Antibody mutations against a DUF4157 domain-containing protein

A glutamate set between two prolines marks the loop that this antibody Fv faces on its target, a DUF4157 domain-containing protein from unclassified Candidatus Rokubacteria. All structures and binding effects here are computed, not measured.

Target sequence: MMTTVDESELRSFLHEHTPKWITEQEASLRVIAFPLTSELHERLAPFFGDTLADARISSVPMSSPAWYSDLLGRGVDQRDLLDFSNLVAITFNTAVNLLPDAPEPTMGLLFHEFVHVLQYRLLGVQEFARRYVDGWLAGKGFLDRPDLRYVSIPLERQAYDLQARFAAAPDSAFSVEAALQQETATA

Starting Fv: VH: EVQLLESGGGLEQPGGSLRLSCVVSGFTISSYHMNWVRQAPGKGLEWVAIIKRYTGNTYHADSVKGRFTISRDDSKNTLFLQMNNLRAEDTAVYYCTTHQIGLLGPGFSFWGQGTLVTVSS VL: DIVMTQSPLSLPVSPGEPASISCRSTQSLLLRGDNYLDWYLQKPGQSPQLLIYLASNRASGVPDRFSGSGSGTYFTLKISRVEAEDFGVYYCVQVSHKRYTFGQGTKLEIK

Predicted starting complex, target first:
């Protein structure tokens, strides 16, 4: 019987449960989600090619995982649990969900989320979740700044960097897939 | 060609009801945020209500909350504003409009010609 | 609600001269690197038309004499040389919340 959860145990728990939660959210969202319009596909094709063919967009409220309450009851610091209910947008494998009360998404925001779709495609859900969890946990120095902690996650850093490259020259095409594979090779 | 055609305006007494319609052609209304915006005679623009694309989530200005209800019928590609418990200050031209900010290239917005609602005591 | 305040409310100009209109909000409109502020023109007897979206981007078909700038709580619309078709009432609107709010309007009129 454990009275507290140490960092290694928390990491193992999150590695096991986060991919299951992602897959469950994807399945649920795809029931109500819409495909990308042909115009959006055409606008993004110079960057993503056909890799977004199966992507979907939804706009429903999100909750953090139900098992967060169990972790909190076992003494996990709330600040070590990413609060998904406050994210403007979140990607679950092929399904991009936009919070209903968030402002209308920009092309830059969608570009960012579609980088995540491609990261999932290249890594698989299990490996994406593992890297995401490890990246979040490594940001312990930002307990009072969840905004800085979020941006410090390497997968989020990649997405922000590619988003910034797009924003700086939106008519100058580049392969997002090649850029992600180049960074993966150097990791 | 895009067209937004409002109807259902008219003269009403305070406390009365009206239902505005906006028939849209040239795009599918469920794919865009749809709004009602009003303009009292000689006054500026005032946002009234929005129905969000895809989900159909709705939001209303405080000045009309509880009295007006935005809705849509996707099968008829038609936007509605149900206006109950009308007040003199609701007198205005009512526009249906889209609001799309740069998602698929340059931003755009389409507006109908408006329908006049007059509430006089 | 976010209050949008425009200045001036009336701006007489001669054709060919520059014009500048400001818009101030009671809260920042900057969200995730984008300023959620749009500019509209309503010409006499017409419905409003979009000029500028996200503070600085021209809508389709809008001439490059129109420019928008600003960030956070203070925004400016400039017309480098006013033409006859530019007269009318200009509105800023914040679209950063589920409830939108318009400025009170600036009437650009012939001096």
């Amino acid at each position: 019987m454990m009275t507290t959860v140490d960092e290694s145990e928390l990491r193992s728990f999150l590695h096991e449960h986060t991919p299951k939660w992602i897959t469950e959210q994807e399945a649920s969202l795809r029931v109500i989600a819409f495909p990308l319009t042909s115009e959006l596909h055409e606008r993004l094709a110079p960057f993503f090619g056909d890799t977004l063919a199966d992507a979907r967009i939804s706009s429903v409220p999100m909750s953090s995982p139900a098992w967060y309450s169990d972790l909190l009851g076992r003494g996990v610091d709330q600040r070590d649990l990413l609060d998904f209910s406050n994210l403007v947008a979140i990607t679950f494998n092929t399904a991009v969900n936009l919070l209903p009360d968030a402002p209308e998404p920009t092309m830059g925001l969608l570009f960012h989320e579609f980088v995540h779709v491609l990261q999932y495609r290249l890594l698989g859900v299990q490996e994406f979740a593992r890297r995401y969890v490890d990246g979040w946990l490594a940001g312990k120095g930002f307990l009072d700044r969840p905004d800085l902690r979020y941006v410090s996650i390497p997968l989020e850093r990649q997405a922000y960097d590619l988003q910034a490259r797009f924003a700086a020259a939106p008519d100058s095409a580049f392969s997002v897939e090649a850029a992600l594979q180049q960074e993966t090779a150097t990791a | 060609e895009v067209q937004l055609l409002e109807s259902g305006g008219g003269l009403e007494q305070p406390g009365g009801s009206l239902r505005l319609s906006c028939v849209v052609s040239g795009f599918t209304i469920s794919s865009y945020h749809m709004n009602w915006v009003r303009q009292a005679p000689g006054k500026g623009l005032e946002w009234v209500a929005i129905i969000k694309r895809y989900t159909g989530n709705t939001y209303h200005a405080d000045s009309v909350k509880g009295r007006f209800t935005i809705s849509r019928d996707d099968s008829k590609n038609t936007l509605f504003l149900q206006m109950n418990n009308l007040r003199a200050e609701d007198t205005a031209v009512y526009y249906c409009t889209t609001h799309q900010i740069g998602l698929l290239g340059p931003g755009f917005s389409f507006w109908g010609q408006g329908t006049l609602v007059t509430v006089s005591s | 609600d976010i209050v949008m305040t425009q200045s001036p409310l009336s701006l007489p100009v001669s054709p060919g001269e520059p014009a500048s209109i400001s818009c101030r909000s009671t809260q920042s409109l900057l969200l995730r690197g984008d300023n959620y502020l749009d500019w509209y023109l309503q010409k006499p007897g017409q419905s409003p038309q979009l000029l500028i979206y996200l503070a600085s981007n021209r809508a389709s078909g809008v001439p490059d004499r129109f420019s928008g700038s600003g960030s956070g709580t203070y925004f400016t619309l400039k017309i480098s040389r006013v033409e006859a078709e530019d007269f009318g009432v200009y509105y800023c609107v914040q679209v950063s919340h589920k409830r939108y709010t318009f400025g009170q309007g600036t009437k650009l009129e012939i001096k």

Numbering runs sequentially along each chain. That glutamate is the target's Glu104, which starts out in a salt bridge with heavy-chain Arg53. Each trial is compared with the reference, the best design so far.

In trial 1, the heavy-chain Lys52→Tyr variant shows a predicted affinity loss. This CDR-H2 lysine only grazes the target's Pro100 and Ala102, and the variant cannot be placed reliably. Such marginal contacts do not explain the loss.

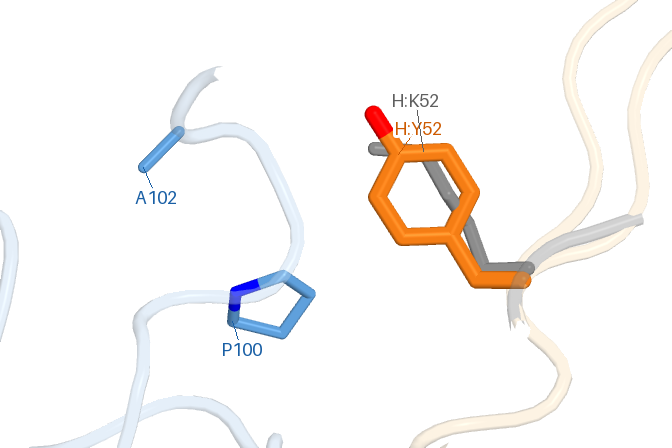
Heavy-chain Lys52→Tyr is overlaid on the earlier pose near Pro100 and Ala102, with the old side chain gray, the new one orange and target residues blue. The close-ups each come from a single predicted structure, whose polar contacts are dashed; the text goes by what most predictions agree on, which may be fewer bonds.

In trial 2, light-chain Tyr36→Phe is predicted to weaken binding. The CDR-L1 tyrosine rests on the target's Pro103 and hydrogen-bonds to the backbone of Glu104. With phenylalanine the pose is uncertain, suggesting that the ring needs its hydroxyl to hold the loop.

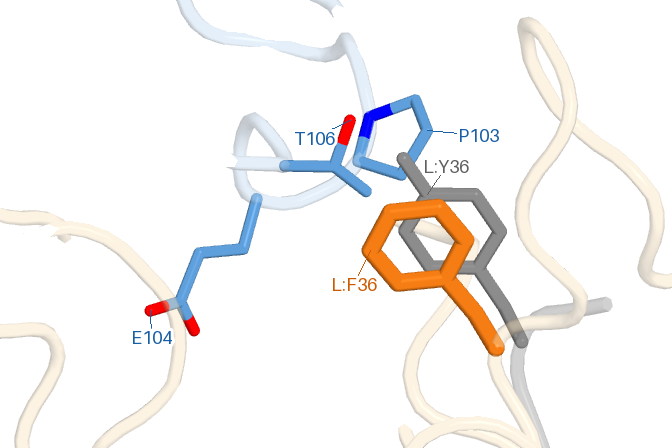
Light-chain Tyr36→Phe is overlaid on the earlier pose beside target Pro103, Glu104 and Thr106.

For trial 3, heavy-chain Ile101→Lys / light-chain Leu54→His, the model reports impaired binding. The CDR-H3 isoleucine lies against the target's Glu104 and the CDR-L2 leucine against Thr106. No dependable pose emerges with these polar replacements, and either could be responsible.

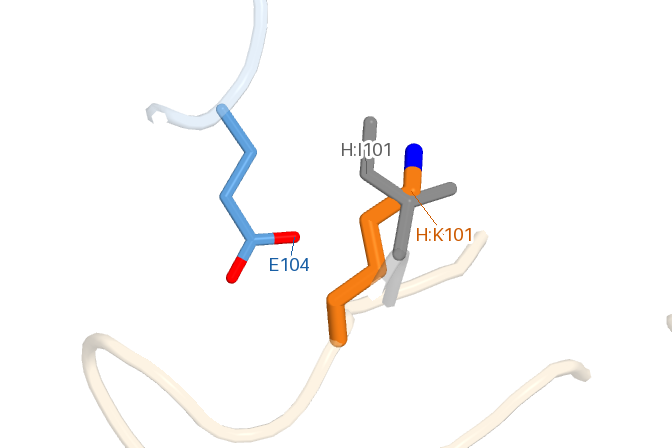
Heavy-chain Ile101→Lys is shown with target Glu104.

Trial 4, heavy-chain Tyr59→Asn, gives a predicted drop in affinity. The CDR-H2 tyrosine both covers the target's Asp101 and hydrogen-bonds to it. The variant's placement is unresolved; asparagine can donate a hydrogen bond but probably lacks the reach and surface.

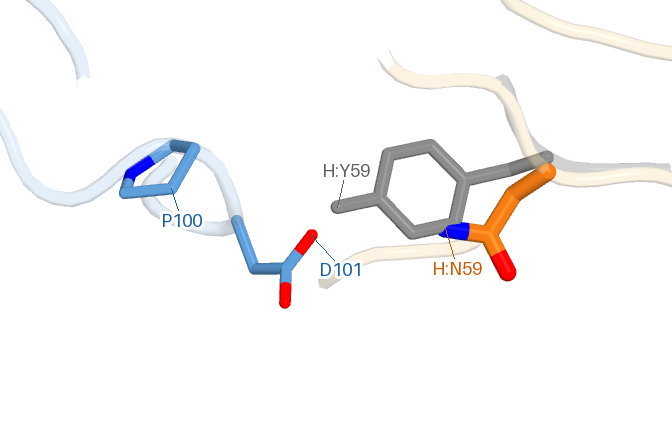
Heavy-chain Tyr59→Asn is shown with target Pro100 and Asp101.

In trial 5, light-chain Arg32→Lys / Asn57→Lys is predicted to improve binding greatly. In CDR-L1, Arg32 touches only the target's Val88. Lys32 lies against Val88, Leu109, His112 and Tyr150, forms a salt bridge with Glu113, and hydrogen-bonds to Tyr150 and the backbone of Ala89, while its own backbone bonds to Gln163. Heavy-chain Gln100 also gains a hydrogen bond to the target's Glu104, and heavy-chain Leu104 reaches Arg43 and Met107.

Lysine's compact charged tip plausibly enters a pocket that arginine's broad guanidinium cannot. Light-chain position 57 makes no lasting contact before or after, which points toward Lys32, although the mutations are not tested separately. Both enter the new reference.

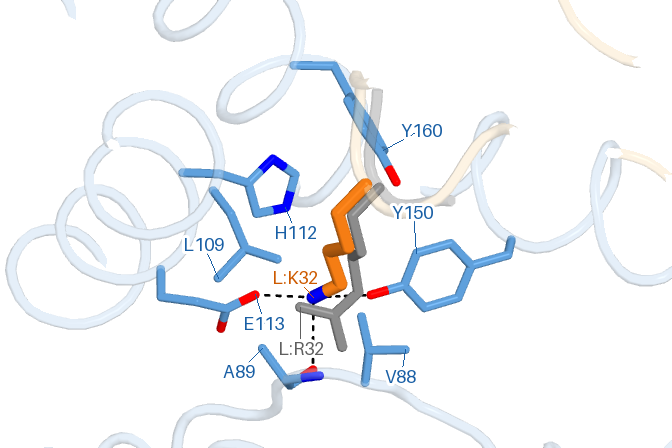
Light-chain Arg32→Lys is shown with the old binder overlaid on the new pose, among target Val88, Ala89, His112, Glu113 and Tyr150.

For trial 6, light-chain Lys32→Tyr, the model reports severely impaired binding. Tyrosine has no positive charge for the target's Glu113, and its rigid ring probably fits poorly where the lysine threads in. No reliable complex results.

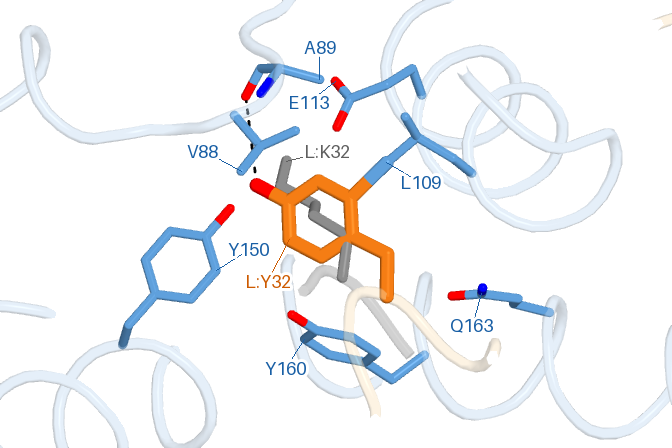
Light-chain Lys32→Tyr is shown with target Val88, Ala89, Glu113 and Tyr150.

In trial 7, the heavy-chain Tyr59→Val / Ile101→Gly variant suffers a large predicted affinity loss. Valine cannot replace the tyrosine's hydrogen bond to the target's Asp101. Ile101 now bonds through its backbone to the target's Glu104 and rests on Glu104 and Thr106; glycine removes that side chain and may loosen CDR-H3. The pose is uncertain and the two effects are inseparable.

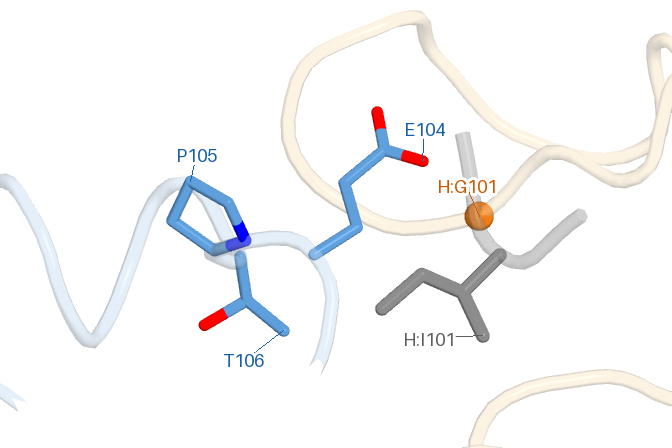
Heavy-chain Ile101→Gly is shown with target Glu104, Pro105 and Thr106.

In trial 8, heavy-chain Gln100→Glu is expected to weaken binding sharply. The CDR-H3 glutamine hydrogen-bonds to the target's Glu104, whereas the variant has no settled pose. The shape barely changes, so the likely cause is exchanging a donor for a negative charge beside another carboxylate.

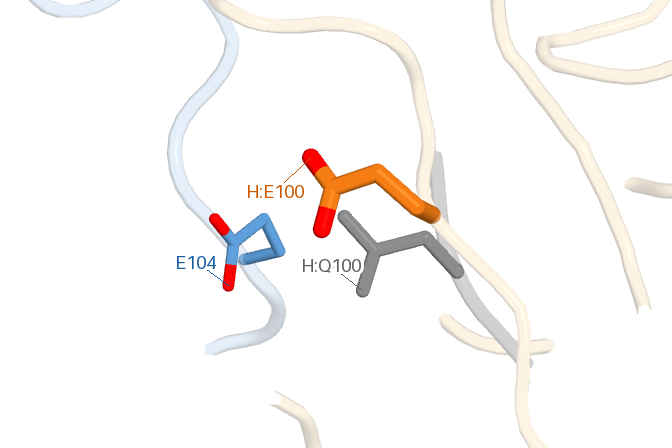
Heavy-chain Gln100→Glu is shown with target Glu104.

For trial 9, light-chain Lys32→Phe / Leu54→Asn, the model reports much poorer binding. Phenylalanine can make neither the salt bridge nor the side-chain hydrogen bonds of lysine, and asparagine offers the target's Thr106 less nonpolar surface. The variant cannot be positioned with confidence, and either change may contribute.

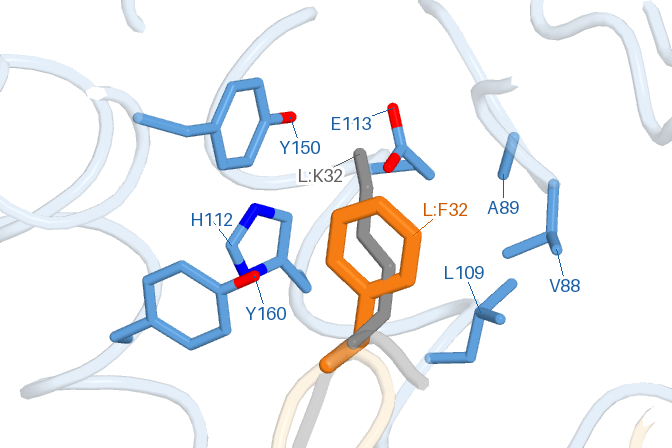
Light-chain Lys32→Phe is overlaid on the earlier pose among target Val88, His112, Glu113 and Tyr150.

Trial 10, heavy-chain Leu103→Trp / light-chain Tyr36→Gln, brings a steep predicted fall in affinity. The CDR-H3 leucine nestles against the target's Thr106, Met107 and Leu110, where tryptophan may be too bulky. Glutamine removes the ring that rests on the target's Pro103. With no trustworthy pose, the individual costs are unknown.

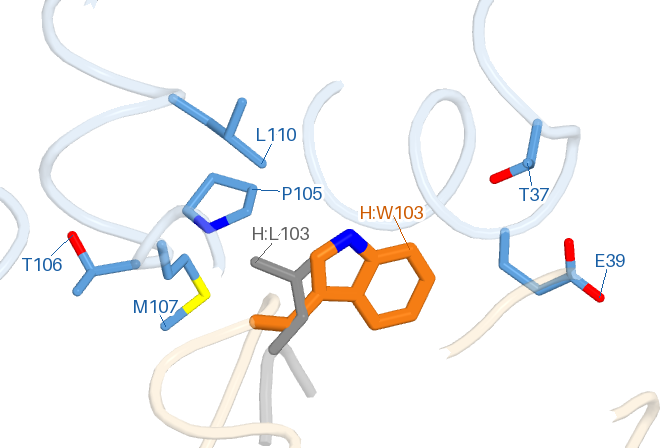
Heavy-chain Leu103→Trp is shown with target Thr106, Met107 and Leu110.

In trial 11, light-chain Leu54→Glu is predicted to weaken binding substantially. Glutamate still touches the target's Thr106, but contacts shift elsewhere. Heavy-chain Gln100 loses its bond to the target's Glu104, and heavy-chain Leu103 leaves Thr106 and Met107, while heavy-chain His33 meets Glu104 and heavy-chain Tyr54 meets Phe34. A charge in this nonpolar position seems to disturb how CDR-H3 sits.

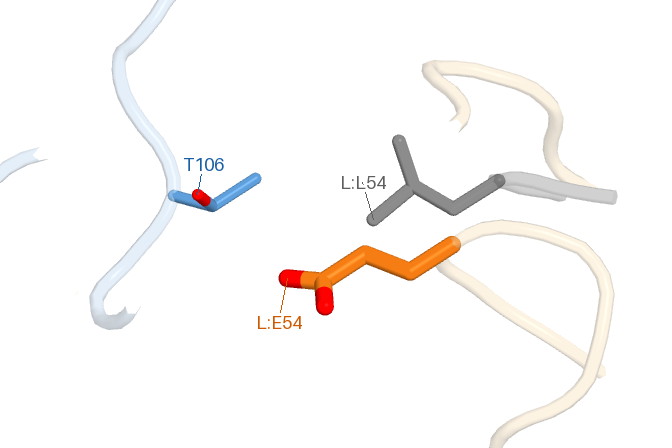
Light-chain Leu54→Glu is shown with target Thr106.

For trial 12, heavy-chain Ile101→Ser / light-chain Lys32→Phe, the model reports heavily impaired binding. Serine offers little surface to the target's Glu104 and Thr106, and phenylalanine again leaves Glu113 without a charged partner. The pose is indeterminate, and serine's own effect cannot be read.

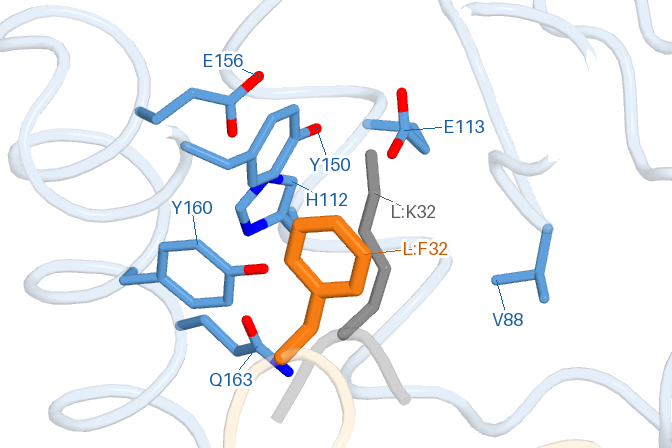
Light-chain Lys32→Phe is overlaid on the earlier pose near target Glu113, Tyr150, Tyr160 and Gln163.

In trial 13, the heavy-chain Leu103→Gly / light-chain Tyr36→Thr variant shows a major predicted affinity loss. Glycine has no side chain for the target's Met107 and Leu110, and threonine is probably too short to reach the backbone of Glu104. No convincing pose remains, and neither mutation is isolated.

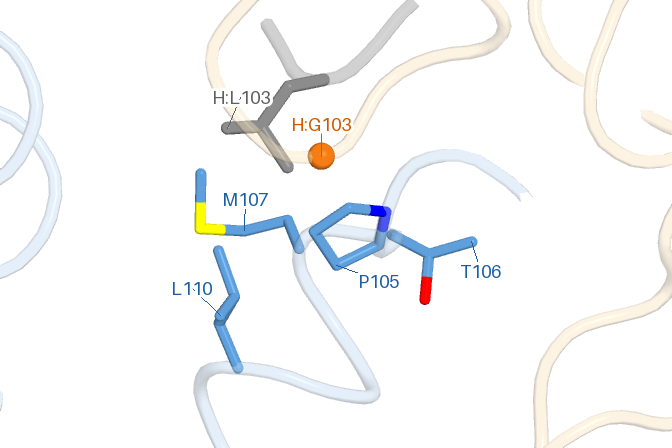
Heavy-chain Leu103→Gly is shown with target Thr106, Met107 and Leu110.

In trial 14, heavy-chain Tyr59→Ser / Gln100→Tyr is expected to weaken binding considerably. Ser59 loses touch with the target's Asp101, and Tyr100 leans on Glu104 without the glutamine's hydrogen bond. Heavy-chain Leu103 and Leu104 also lose the target's Thr106 and Met107, respectively. Giving up hydrogen bonds to both acidic residues probably contributes.

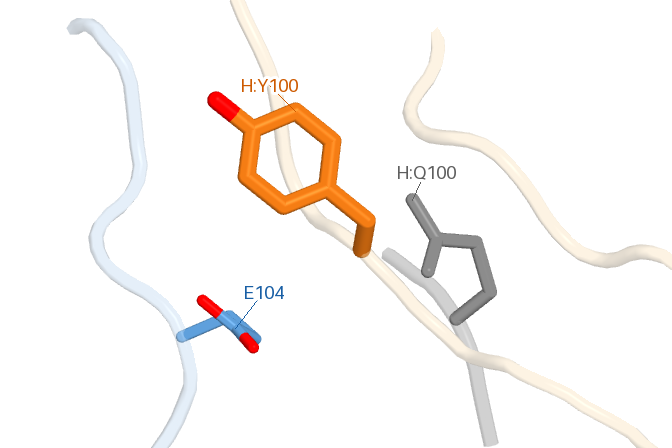
Heavy-chain Gln100→Tyr is shown with target Glu104.

For trial 15, light-chain Lys32→His, the model reports far weaker binding and an uncertain pose. Histidine is shorter than lysine and mostly neutral, so it is unlikely to replace the salt bridge to the target's Glu113.

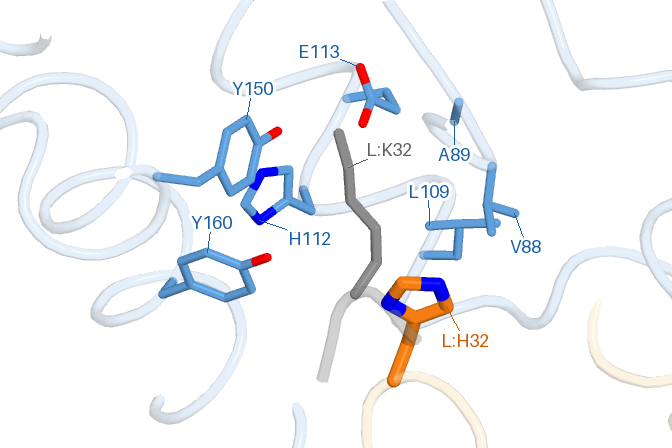
Light-chain Lys32→His is shown with target Val88, Ala89, His112, Glu113 and Tyr150.

In trial 16, the heavy-chain Lys52→Tyr variant shows a predicted affinity gain. In this reference, Lys52 touches the target's Asp101 and hydrogen-bonds to its backbone. Tyrosine keeps the packing without the bond, and heavy-chain Arg53 no longer packs against the target's Glu104, so the contacts do not account for the gain. The same mutation fares worse in trial 1; perhaps the ring helps only once the light-chain lysines have settled the pose. Tyr52 joins the reference.

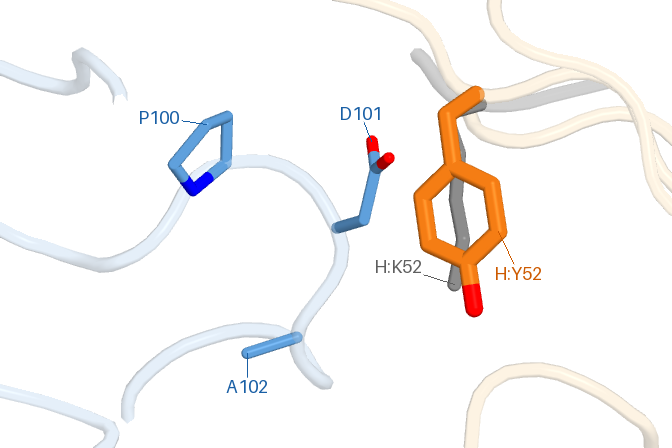
Heavy-chain Lys52→Tyr is shown with target Pro100, Asp101 and Ala102.

In trial 17, heavy-chain Tyr54→Asn / light-chain Asp34→Asn is predicted to weaken binding. Either residue at heavy-chain 54 only brushes the target's Ser59, and light-chain Asn34 keeps the aspartate's packing and hydrogen bond with Thr106. These unchanged contacts leave the loss unexplained.

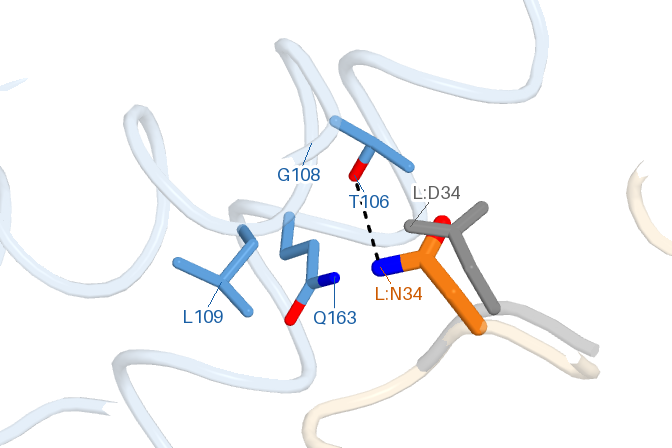
Light-chain Asp34→Asn is shown with target Thr106, Gly108, Leu109 and Gln163.

The best design overall is that of trial 16, carrying heavy-chain Lys52→Tyr and light-chain Arg32→Lys / Asn57→Lys. It has a confidently modelled interface and is predicted to bind far better than the start.

Final Fv: VH: EVQLLESGGGLEQPGGSLRLSCVVSGFTISSYHMNWVRQAPGKGLEWVAIIYRYTGNTYHADSVKGRFTISRDDSKNTLFLQMNNLRAEDTAVYYCTTHQIGLLGPGFSFWGQGTLVTVSS VL: DIVMTQSPLSLPVSPGEPASISCRSTQSLLLKGDNYLDWYLQKPGQSPQLLIYLASKRASGVPDRFSGSGSGTYFTLKISRVEAEDFGVYYCVQVSHKRYTFGQGTKLEIK

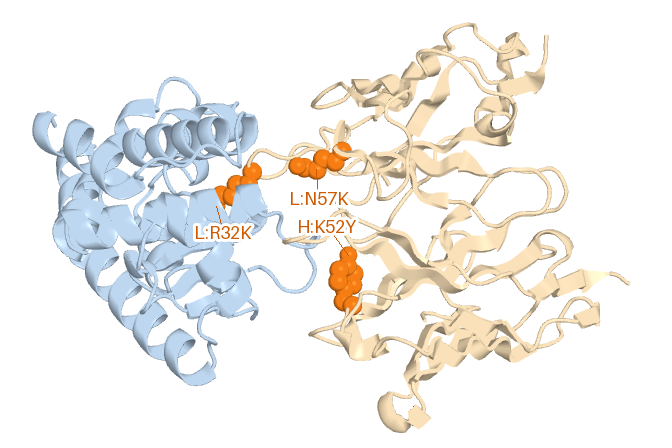
The final complex is shown with the target pale blue, the binder pale orange and side chains that differ from the start as orange spheres.

Above all, the predictions favor a slender, positively charged lysine at light-chain 32, reaching the target's Glu113 between Val88, Leu109, His112, Tyr150 and Tyr160. Along the target's acidic loop they favor rings and hydrogen-bond donors: light-chain Tyr36 at Pro103 and the Glu104 backbone, heavy-chain Tyr59 at Asp101, and heavy-chain Arg53 at Glu104. Heavy-chain Tyr52 is favored only with the light-chain lysines present. Heavy-chain Gln100 is worth keeping, although its hydrogen bond is not evident in the final model.

Around the target's Thr106, Met107 and Leu110, the predictions favor medium aliphatic side chains at light-chain 54 and heavy-chain 101 and 103, though the last two are varied only alongside other mutations. They disfavor rings at light-chain 32, smaller replacements for light-chain Tyr36 or heavy-chain Tyr59, and negative charge at heavy-chain 100 or light-chain 54.